# Minibinder variants against a Vibrio DUF5329 domain-containing protein

Target, the DUF5329 domain-containing protein from Vibrio: MVKRTLFLCGLMVSQLLLLNHALASPQQEIDHLLTFVESTQCKYERNGTMHNGPEAAAHIKKKADYYADDIESAEDFIAYSATKSMLSGRHYQVHCEGKASVSSEVWLKSELDDFRSR

Starting binder: QSLRKIKRFFRRMQKAVKYQKDPKIFRKYLRLIKQDYRGLSEKDIKEVFELLDDEDKQMFLSFLAQ

Folding the sequences together gives this model.
Amino acid sequence: MVKRTLFLCGLMVSQLLLLNHALASPQQEIDHLLTFVESTQCKYERNGTMHNGPEAAAHIKKKADYYADDIESAEDFIAYSATKSMLSGRHYQVHCEGKASVSSEVWLKSELDDFRSR
Amino acid sequence: QSLRKIKRFFRRMQKAVKYQKDPKIFRKYLRLIKQDYRGLSEKDIKEVFELLDDEDKQMFLSFLAQ
Repeated sequence: MVKRTLFLCGLMVSQLLLLNHALASPQQEIDHLLTFVESTQCKYERNGTMHNGPEAAAHIKKKADYYADDIESAEDFIAYSATKSMLSGRHYQVHCEGKASVSSEVWLKSELDDFRSR
Repeated sequence: QSLRKIKRFFRRMQKAVKYQKDPKIFRKYLRLIKQDYRGLSEKDIKEVFELLDDEDKQMFLSFLAQ
């Protein structure tokens, strides 16, 4: 009786710990994406102007702060803060040496998927 | 409060961009943009400029000038 009860309680605690450990919060995912952008050697294109990683991350963070009430997930963060210009609607592009250009949206969704698989 | 005014202002600017080729709708949103702008504090205007990309700043200023 006691040994079975302790075994079942141990399994429930382990399952809860594994669940909490396996799930990154939206804020953890957003922080990762900001660090990923800030550290990039690629060029981040907004409305035809090239920016380095620190410049891109700083602007994305400003937009995220503006959209904070609308952002509930990393996907929302990408859509509202890192996908397209607020007025022109031009999609941001990323230019990495030796690679074809990719939209910021695709680039960040790919990194988010990689982060979630770790 | 101040964020709600800024959000409305941006939505109206986005509408003006969308309907630039329709003179009647475009003029309506330009008027609304100018009205909203008069209600923004200097702090709010500075926040607007910090959010805009460089090309968007030019577009923003052109809407106010019309």

Every structure and effect on binding here is computed by a structure prediction model, not measured.

## Design 1: V17I and L51V

In the starting binder, Val17 of helix 1 rests against target Leu87. Binder Leu51, in helix 3, contacts target Lys62, Lys63 and Tyr66, and its backbone hydrogen-bonds to target His59. Predicted affinity decreases sharply, and the binder can no longer be placed reliably. Both mutations keep hydrophobic character, which suggests that shape matters at one or both sites. The starting binder remains the current lead.

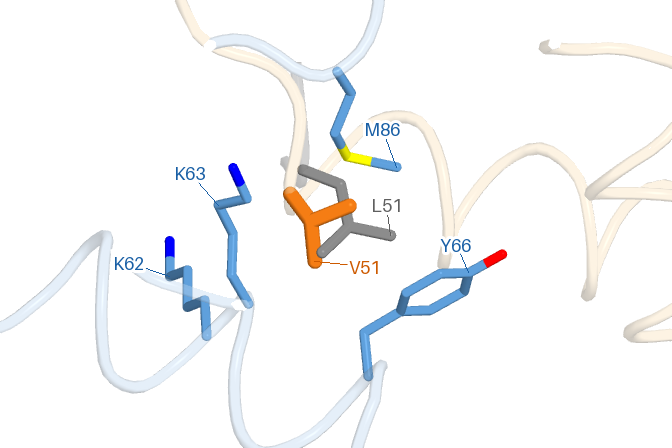
L51V beside target Lys62, Lys63, Tyr66 and Met86, with the old side chain gray, the new one orange and target residues blue. Dashes in these pictures mark polar contacts in a single prediction; the description keeps to bonds found in a majority of the models.

## Design 2: D54G and F60A

Binder Asp54, in the loop before helix 4, has no consistent target contact, while Phe60 in that helix grazes target Leu87. The pair is predicted to boost binding and is carried forward in the current lead.

Gly54 brushes target Asn47, and Ala60 makes no lasting contact. New hydrogen bonds join the binder's Asp53 backbone to target Asn47 and binder Asp56 to target Ser88, although binder Lys7 loses its salt bridge to target Asp70. Glycine may let the loop settle better, but removing the bulky ring could also contribute.

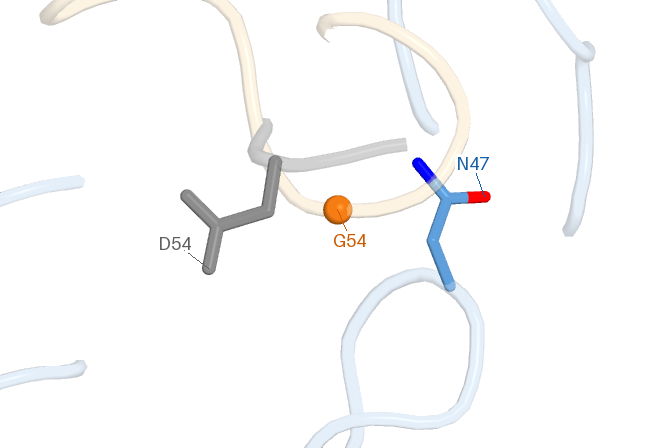
D54G next to target Asn47.

## Design 3: L51K and E55G

Binder Leu51 lies against target Lys62, Lys63 and Tyr66. Binder Glu55, in helix 4, touches target Asn47 and forms a salt bridge with target Arg90. This design is far inferior by the score and has no trustworthy docking. Plausibly, the new lysine is repelled by the target's lysines, while glycine gives up the charge pair.

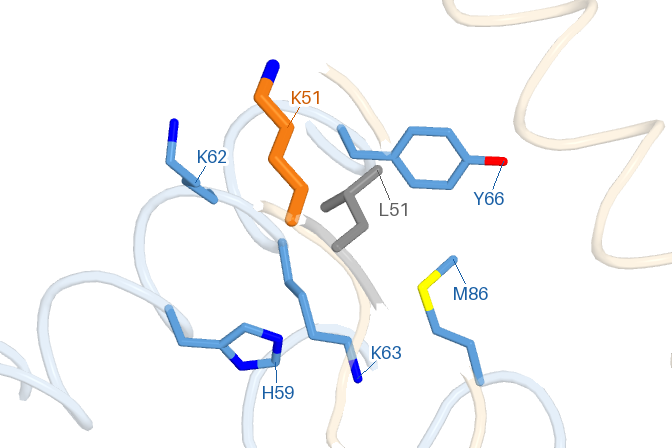
L51K overlaid on the earlier design's pose, near target His59, Lys62, Lys63 and Tyr66.

## Design 4: D53F and D56I

The binder's loop residue Asp53 pairs with target Arg46 and hydrogen-bonds to target Asn47. Binder Asp56, in helix 4, hydrogen-bonds to target Asn47, Ser85 and Ser88 and to the target backbone from Met86 to Ser88. The mutations are predicted to diminish binding greatly. No dependable complex emerges, probably because hydrophobic side chains cannot sustain this polar network.

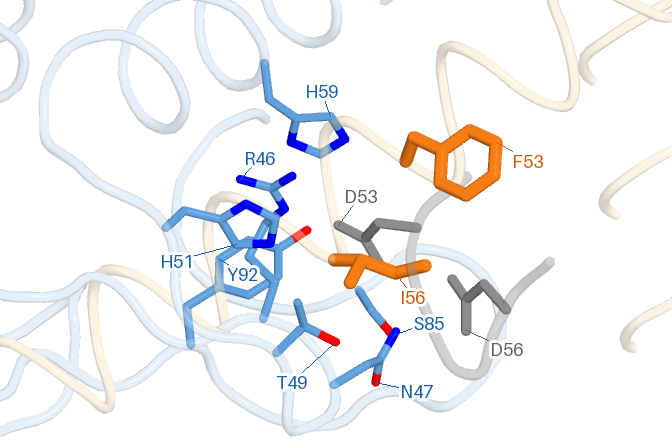
D53F and D56I superimposed on the earlier pose, with target Arg46, Asn47, His59 and Ser85.

## Design 5: D53Q and M59Y

Binder Asp53 engages target Arg46 and Asn47, and binder Met59, in helix 4, lies over target Leu87 and Ser88. A large decrease in predicted affinity follows, leaving the binder's position uncertain. Glutamine lacks the charge that complements Arg46, and tyrosine may crowd the target loop. Either could be responsible.

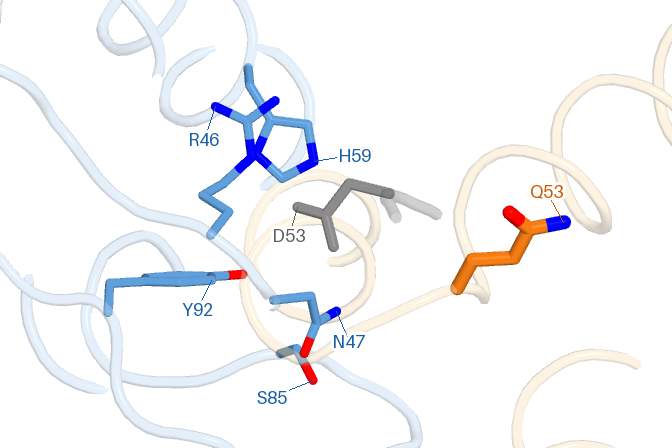
D53Q set onto the earlier pose, among target Arg46, Asn47, His59, Ser85 and Tyr92.

## Design 6: L51Y and D56E

Binder Leu51 meets the target helix bearing Tyr66, and binder Asp56 holds the target backbone around Leu87. By the score, the variant is much inferior to the current lead. Its contacts cannot be assigned with confidence. Glutamate keeps the charge but may overreach the backbone hydrogen bonds, and tyrosine may not fit leucine's space.

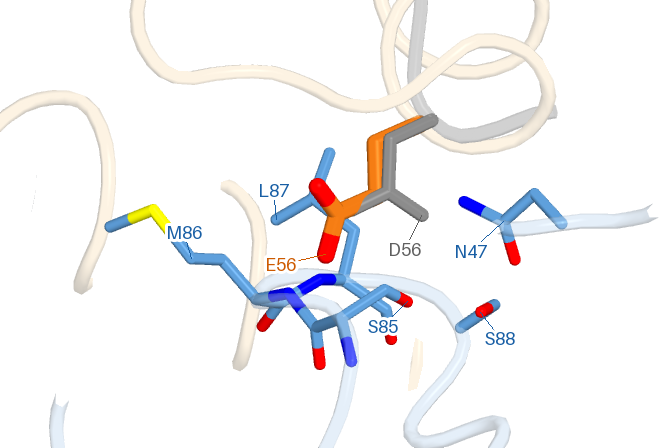
D56E overlaid on the earlier pose, beside target Asn47 and Ser85 through Ser88.

## Design 7: F10Y and D53E

Phe10, in the binder's helix 1, contacts target Tyr66 and Met86, while binder Asp53 engages target Arg46 and Asn47. Predicted affinity decreases. Tyr10 keeps the same partners. Glu53 retains the salt bridge and its backbone hydrogen bond to Asn47, but not the side-chain one. The longer acid may fit less well, or the added hydroxyl may be unwelcome in a hydrophobic patch.

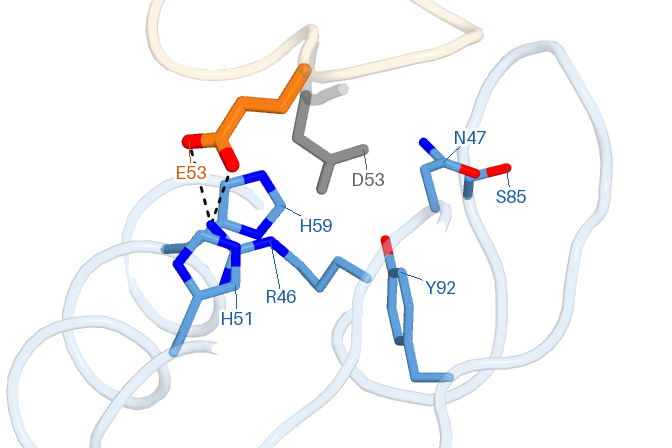
D53E with target Arg46, Asn47, His51 and His59.

## Design 8: I6M and K7L

Binder Ile6 and Lys7, both in helix 1, lean against target Tyr66. Together these mutations are predicted to diminish binding severely, and no reliable arrangement is found. Extra hydrophobicity alone seems insufficient here. Lysine can lay its carbon chain along a ring while offering a charge to nearby target acids, a dual role that leucine cannot fill.

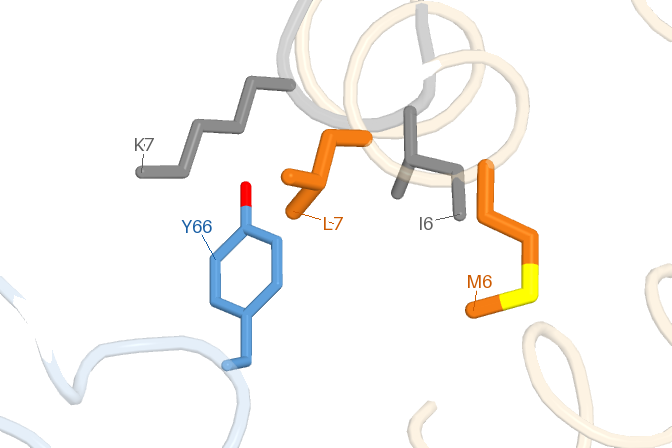
I6M and K7L around target Tyr66.

## Design 9: L3M and K7W

Binder Leu3, early in helix 1, shares target Tyr66 with binder Lys7. The result is far inferior by the score, with the binding mode unresolved. Losing Lys7 is common to this design and the previous one, which points toward the lysine, though neither design isolates it.

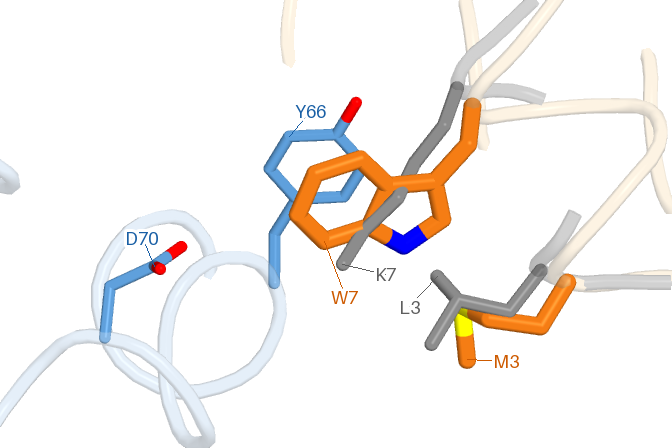
L3M and K7W near target Tyr66 and Asp70.

## Design 10: F10R and E55D

Binder Phe10 sits against target Tyr66 and Met86, and binder Glu55 reaches target Arg90. Predicted affinity decreases steeply, and the model cannot settle on a complex. Arginine probably brings charge into a nonpolar contact, while aspartate may be too short for the salt bridge.

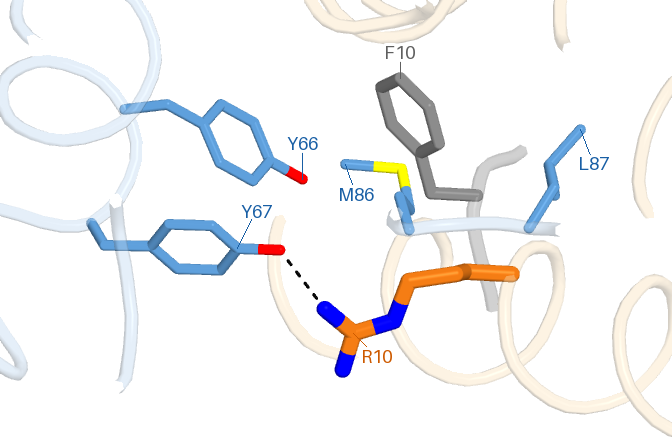
F10R among target Tyr66, Tyr67, Met86 and Leu87.

## Design 11: L52Y

Leu52, in the binder loop after helix 3, touches target Leu87. The mutation is predicted to diminish binding. Tyr52 still touches Leu87, as binder Val17 now does, but binder Met59 loses contact with target Ser88. The larger ring may shift how the target loop sits against the binder.

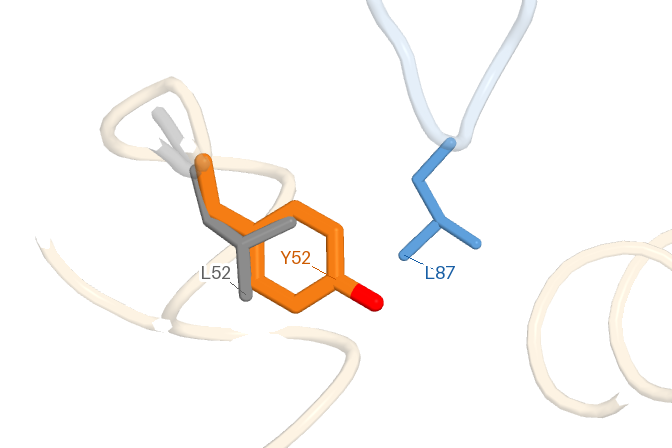
L52Y against target Leu87.

## Design 12: L51Y and D53S

Binder Leu51 contacts target Lys62, Lys63 and Tyr66, and binder Asp53 pairs with target Arg46. This combination scores far below the current lead and yields no credible placement. Serine cannot form the salt bridge, and tyrosine may again be a poor fit at position 51, but their effects cannot be separated.

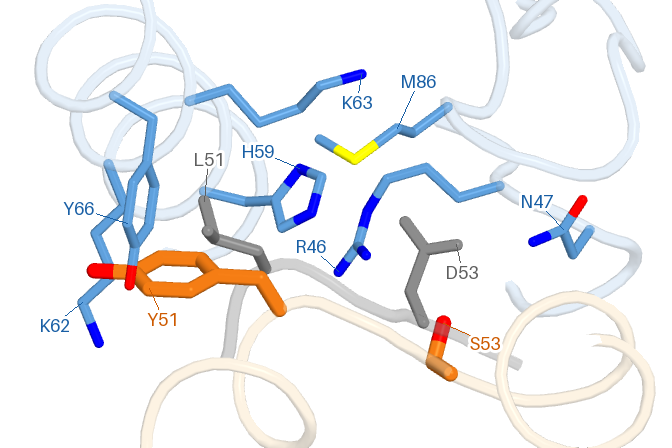
L51Y and D53S with target Arg46, Asn47, Lys62, Lys63 and Tyr66.

## Design 13: L3A

Binder Leu3 rests on target Tyr66. With alanine in its place, predicted affinity decreases. Ala3 makes no persistent contact, and binder Asp56 loses a hydrogen bond to target Ser88. Leucine's longer reach probably helps steady helix 1 against the tyrosine in this version of the binder.

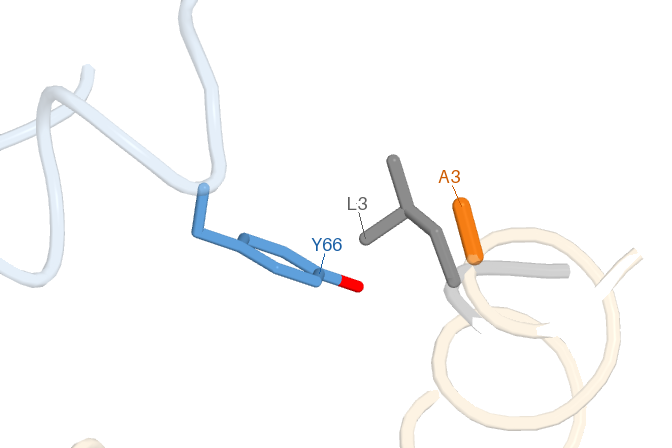
L3A beside target Tyr66.

## Design 14: M59I

Binder Met59 covers target Leu87 and Ser88. The variant is superior by the score and becomes the current lead, adding M59I to D54G and F60A. Ile59 has the same partners, so the contacts do not explain the gain. A branched, less flexible side chain may simply fit this loop more snugly.

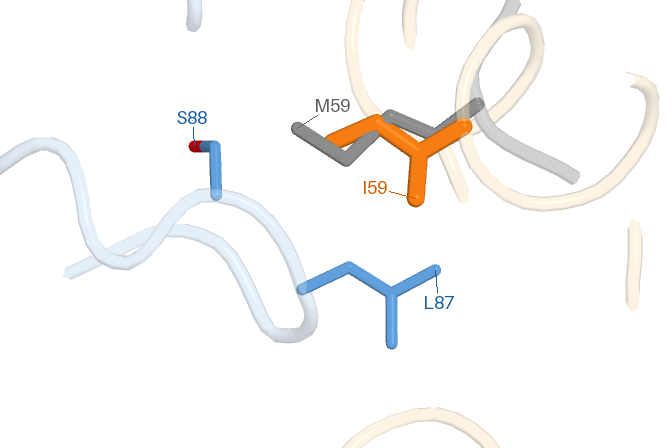
M59I over target Leu87 and Ser88.

## Design 15: E55Q and D56N

Binder Glu55 pairs with target Arg90, and binder Asp56 hydrogen-bonds to the target backbone from Met86 to Ser88. Converting both acids to amides is predicted to diminish binding drastically. The docking becomes unreliable despite little change in size. This suggests that at least one carboxylate is needed, to complement arginine or to accept hydrogen bonds from backbone NH groups.

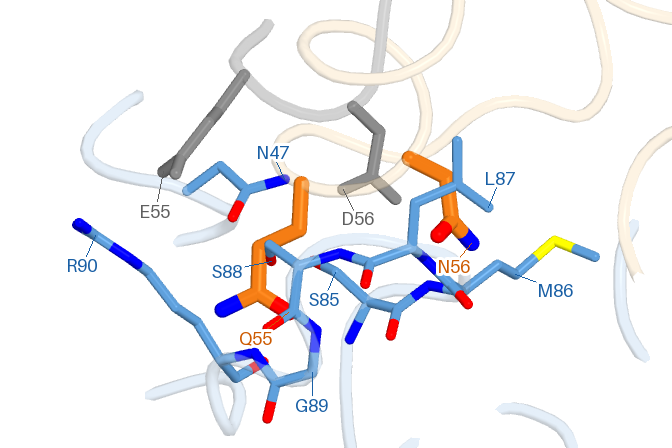
E55Q and D56N placed on the earlier pose, with target Asn47 and Ser85 through Arg90.

## Design 16: I6L and F10I

In the current lead, Ile6 only skims target Tyr66, while Phe10 contacts target Tyr66 and Met86. Predicted affinity increases greatly, and both mutations join the current lead.

Leu6 now sits firmly against Tyr66, and Ile10 keeps phenylalanine's partners. Binder Lys7 gains a salt bridge to target Asp69, binder Leu52 reaches target Met86, and binder Glu55 reaches target Ser88, while binder Leu3 leaves Tyr66. A smaller residue at 10 and a reshaped one at 6 may together let helix 1 seat better.

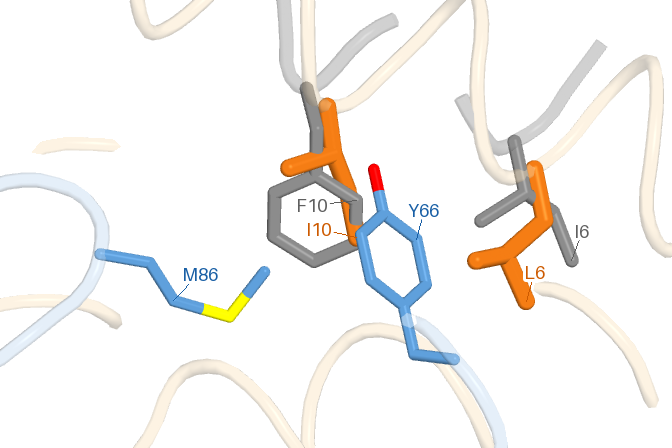
I6L and F10I next to target Tyr66 and Met86.

## Design 17: M13L and L40M

Binder Met13, in helix 1, touches target Leu87, whereas binder Leu40 lies in a loop without regular target contact. Predicted affinity is essentially unchanged, so neither mutation is kept. Leu13 still meets Leu87, and Met40 gains no partner. Either hydrophobic side chain appears adequate at position 13.

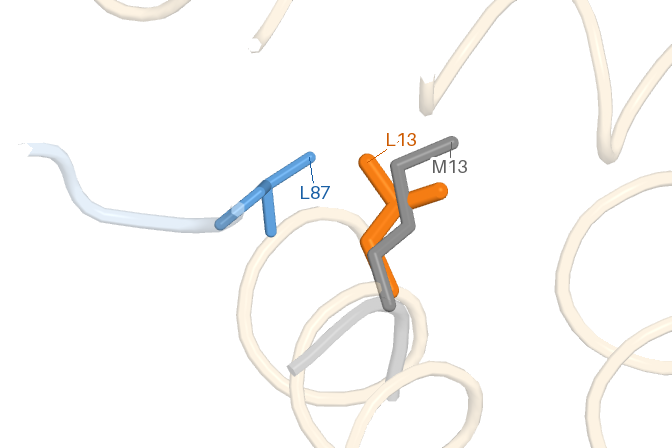
M13L beside target Leu87.

## Design 18: D53Q and E55Y

Binder Asp53 and Glu55 form salt bridges with target Arg46 and Arg90, respectively. The design is markedly inferior by the score, and its bound geometry is uncertain. Removing both negative charges likely leaves these arginines without partners.

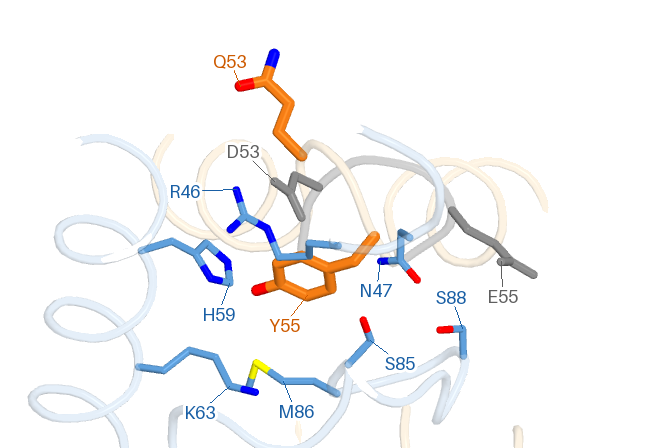
D53Q and E55Y overlaid on the earlier pose, near target Arg46, Asn47, Ser85 and Ser88.

## Design 19: Q14W and E55N

Binder Gln14, in helix 1, hydrogen-bonds to the backbone of target Met86. Binder Glu55 contacts target Asn47, Ser88 and Arg90. Predicted affinity decreases by a wide margin. Trp14 only brushes target Met86 and Leu87, and Asn55 only grazes Asn47 and Ser88. The lost hydrogen bond and salt bridge apparently outweigh new hydrogen bonds from binder Asp53 to target Asn47 and from binder Asp56 to target Ser85.

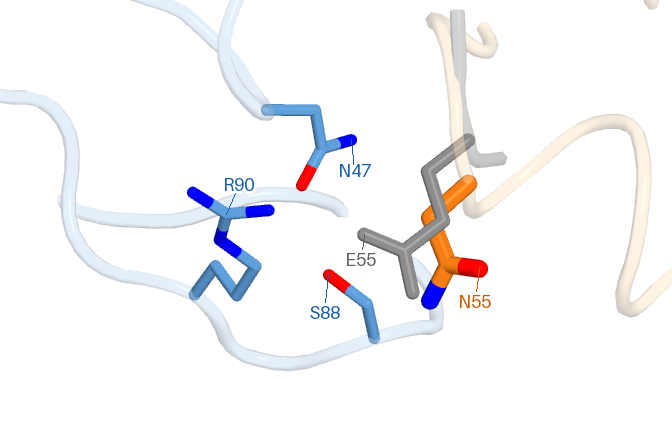
E55N with target Asn47, Ser88 and Arg90.

## The final design and what the target favors

Design 16 is the best overall. It carries I6L, F10I, D54G, M59I and F60A, has a confidently modelled interface, and is far superior to the start by the score.

Final binder: QSLRKLKRFIRRMQKAVKYQKDPKIFRKYLRLIKQDYRGLSEKDIKEVFELLDGEDKQIALSFLAQ

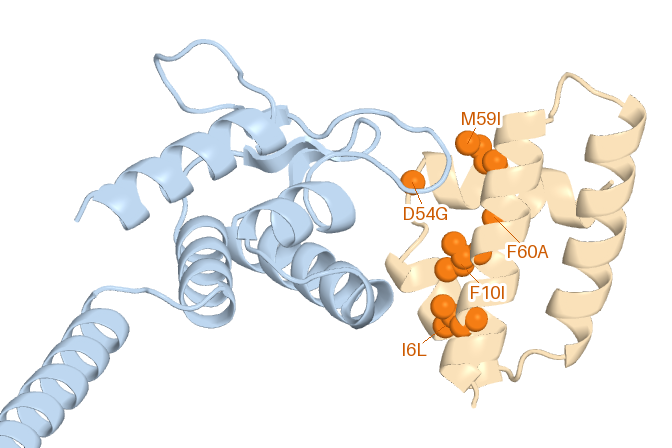
The final complex, with the target pale blue, the binder pale orange and side chains that differ from the start as orange spheres.

The predictions favor an acidic cluster facing the target's Arg46 and its Ser85 to Arg90 loop. Binder Asp53 pairs with Arg46, binder Glu55 pairs with Arg90, and binder Asp56 grips the loop backbone, joined by binder Gln14. Every design altering these acids scores worse, even with charge or size preserved, although each carries two mutations.

Around this cluster, the predictions favor medium-sized aliphatic side chains. Binder Leu6, Ile10 and Leu51 surround target Tyr66, while binder Met13 (or leucine), Leu52 and Ile59 cover target Leu87. Binder Lys7 offers both contact with Tyr66 and a charge for target Asp69. Glycine at binder position 54 and alanine at 60 are favored as a pair.

The predictions argue against neutralizing or resizing the acids, replacing binder Lys7 or Leu51, putting charge at binder position 10, or adding bulky aromatics near the target loop. Among these warnings, only the one against tyrosine at 52 rests on a single mutation.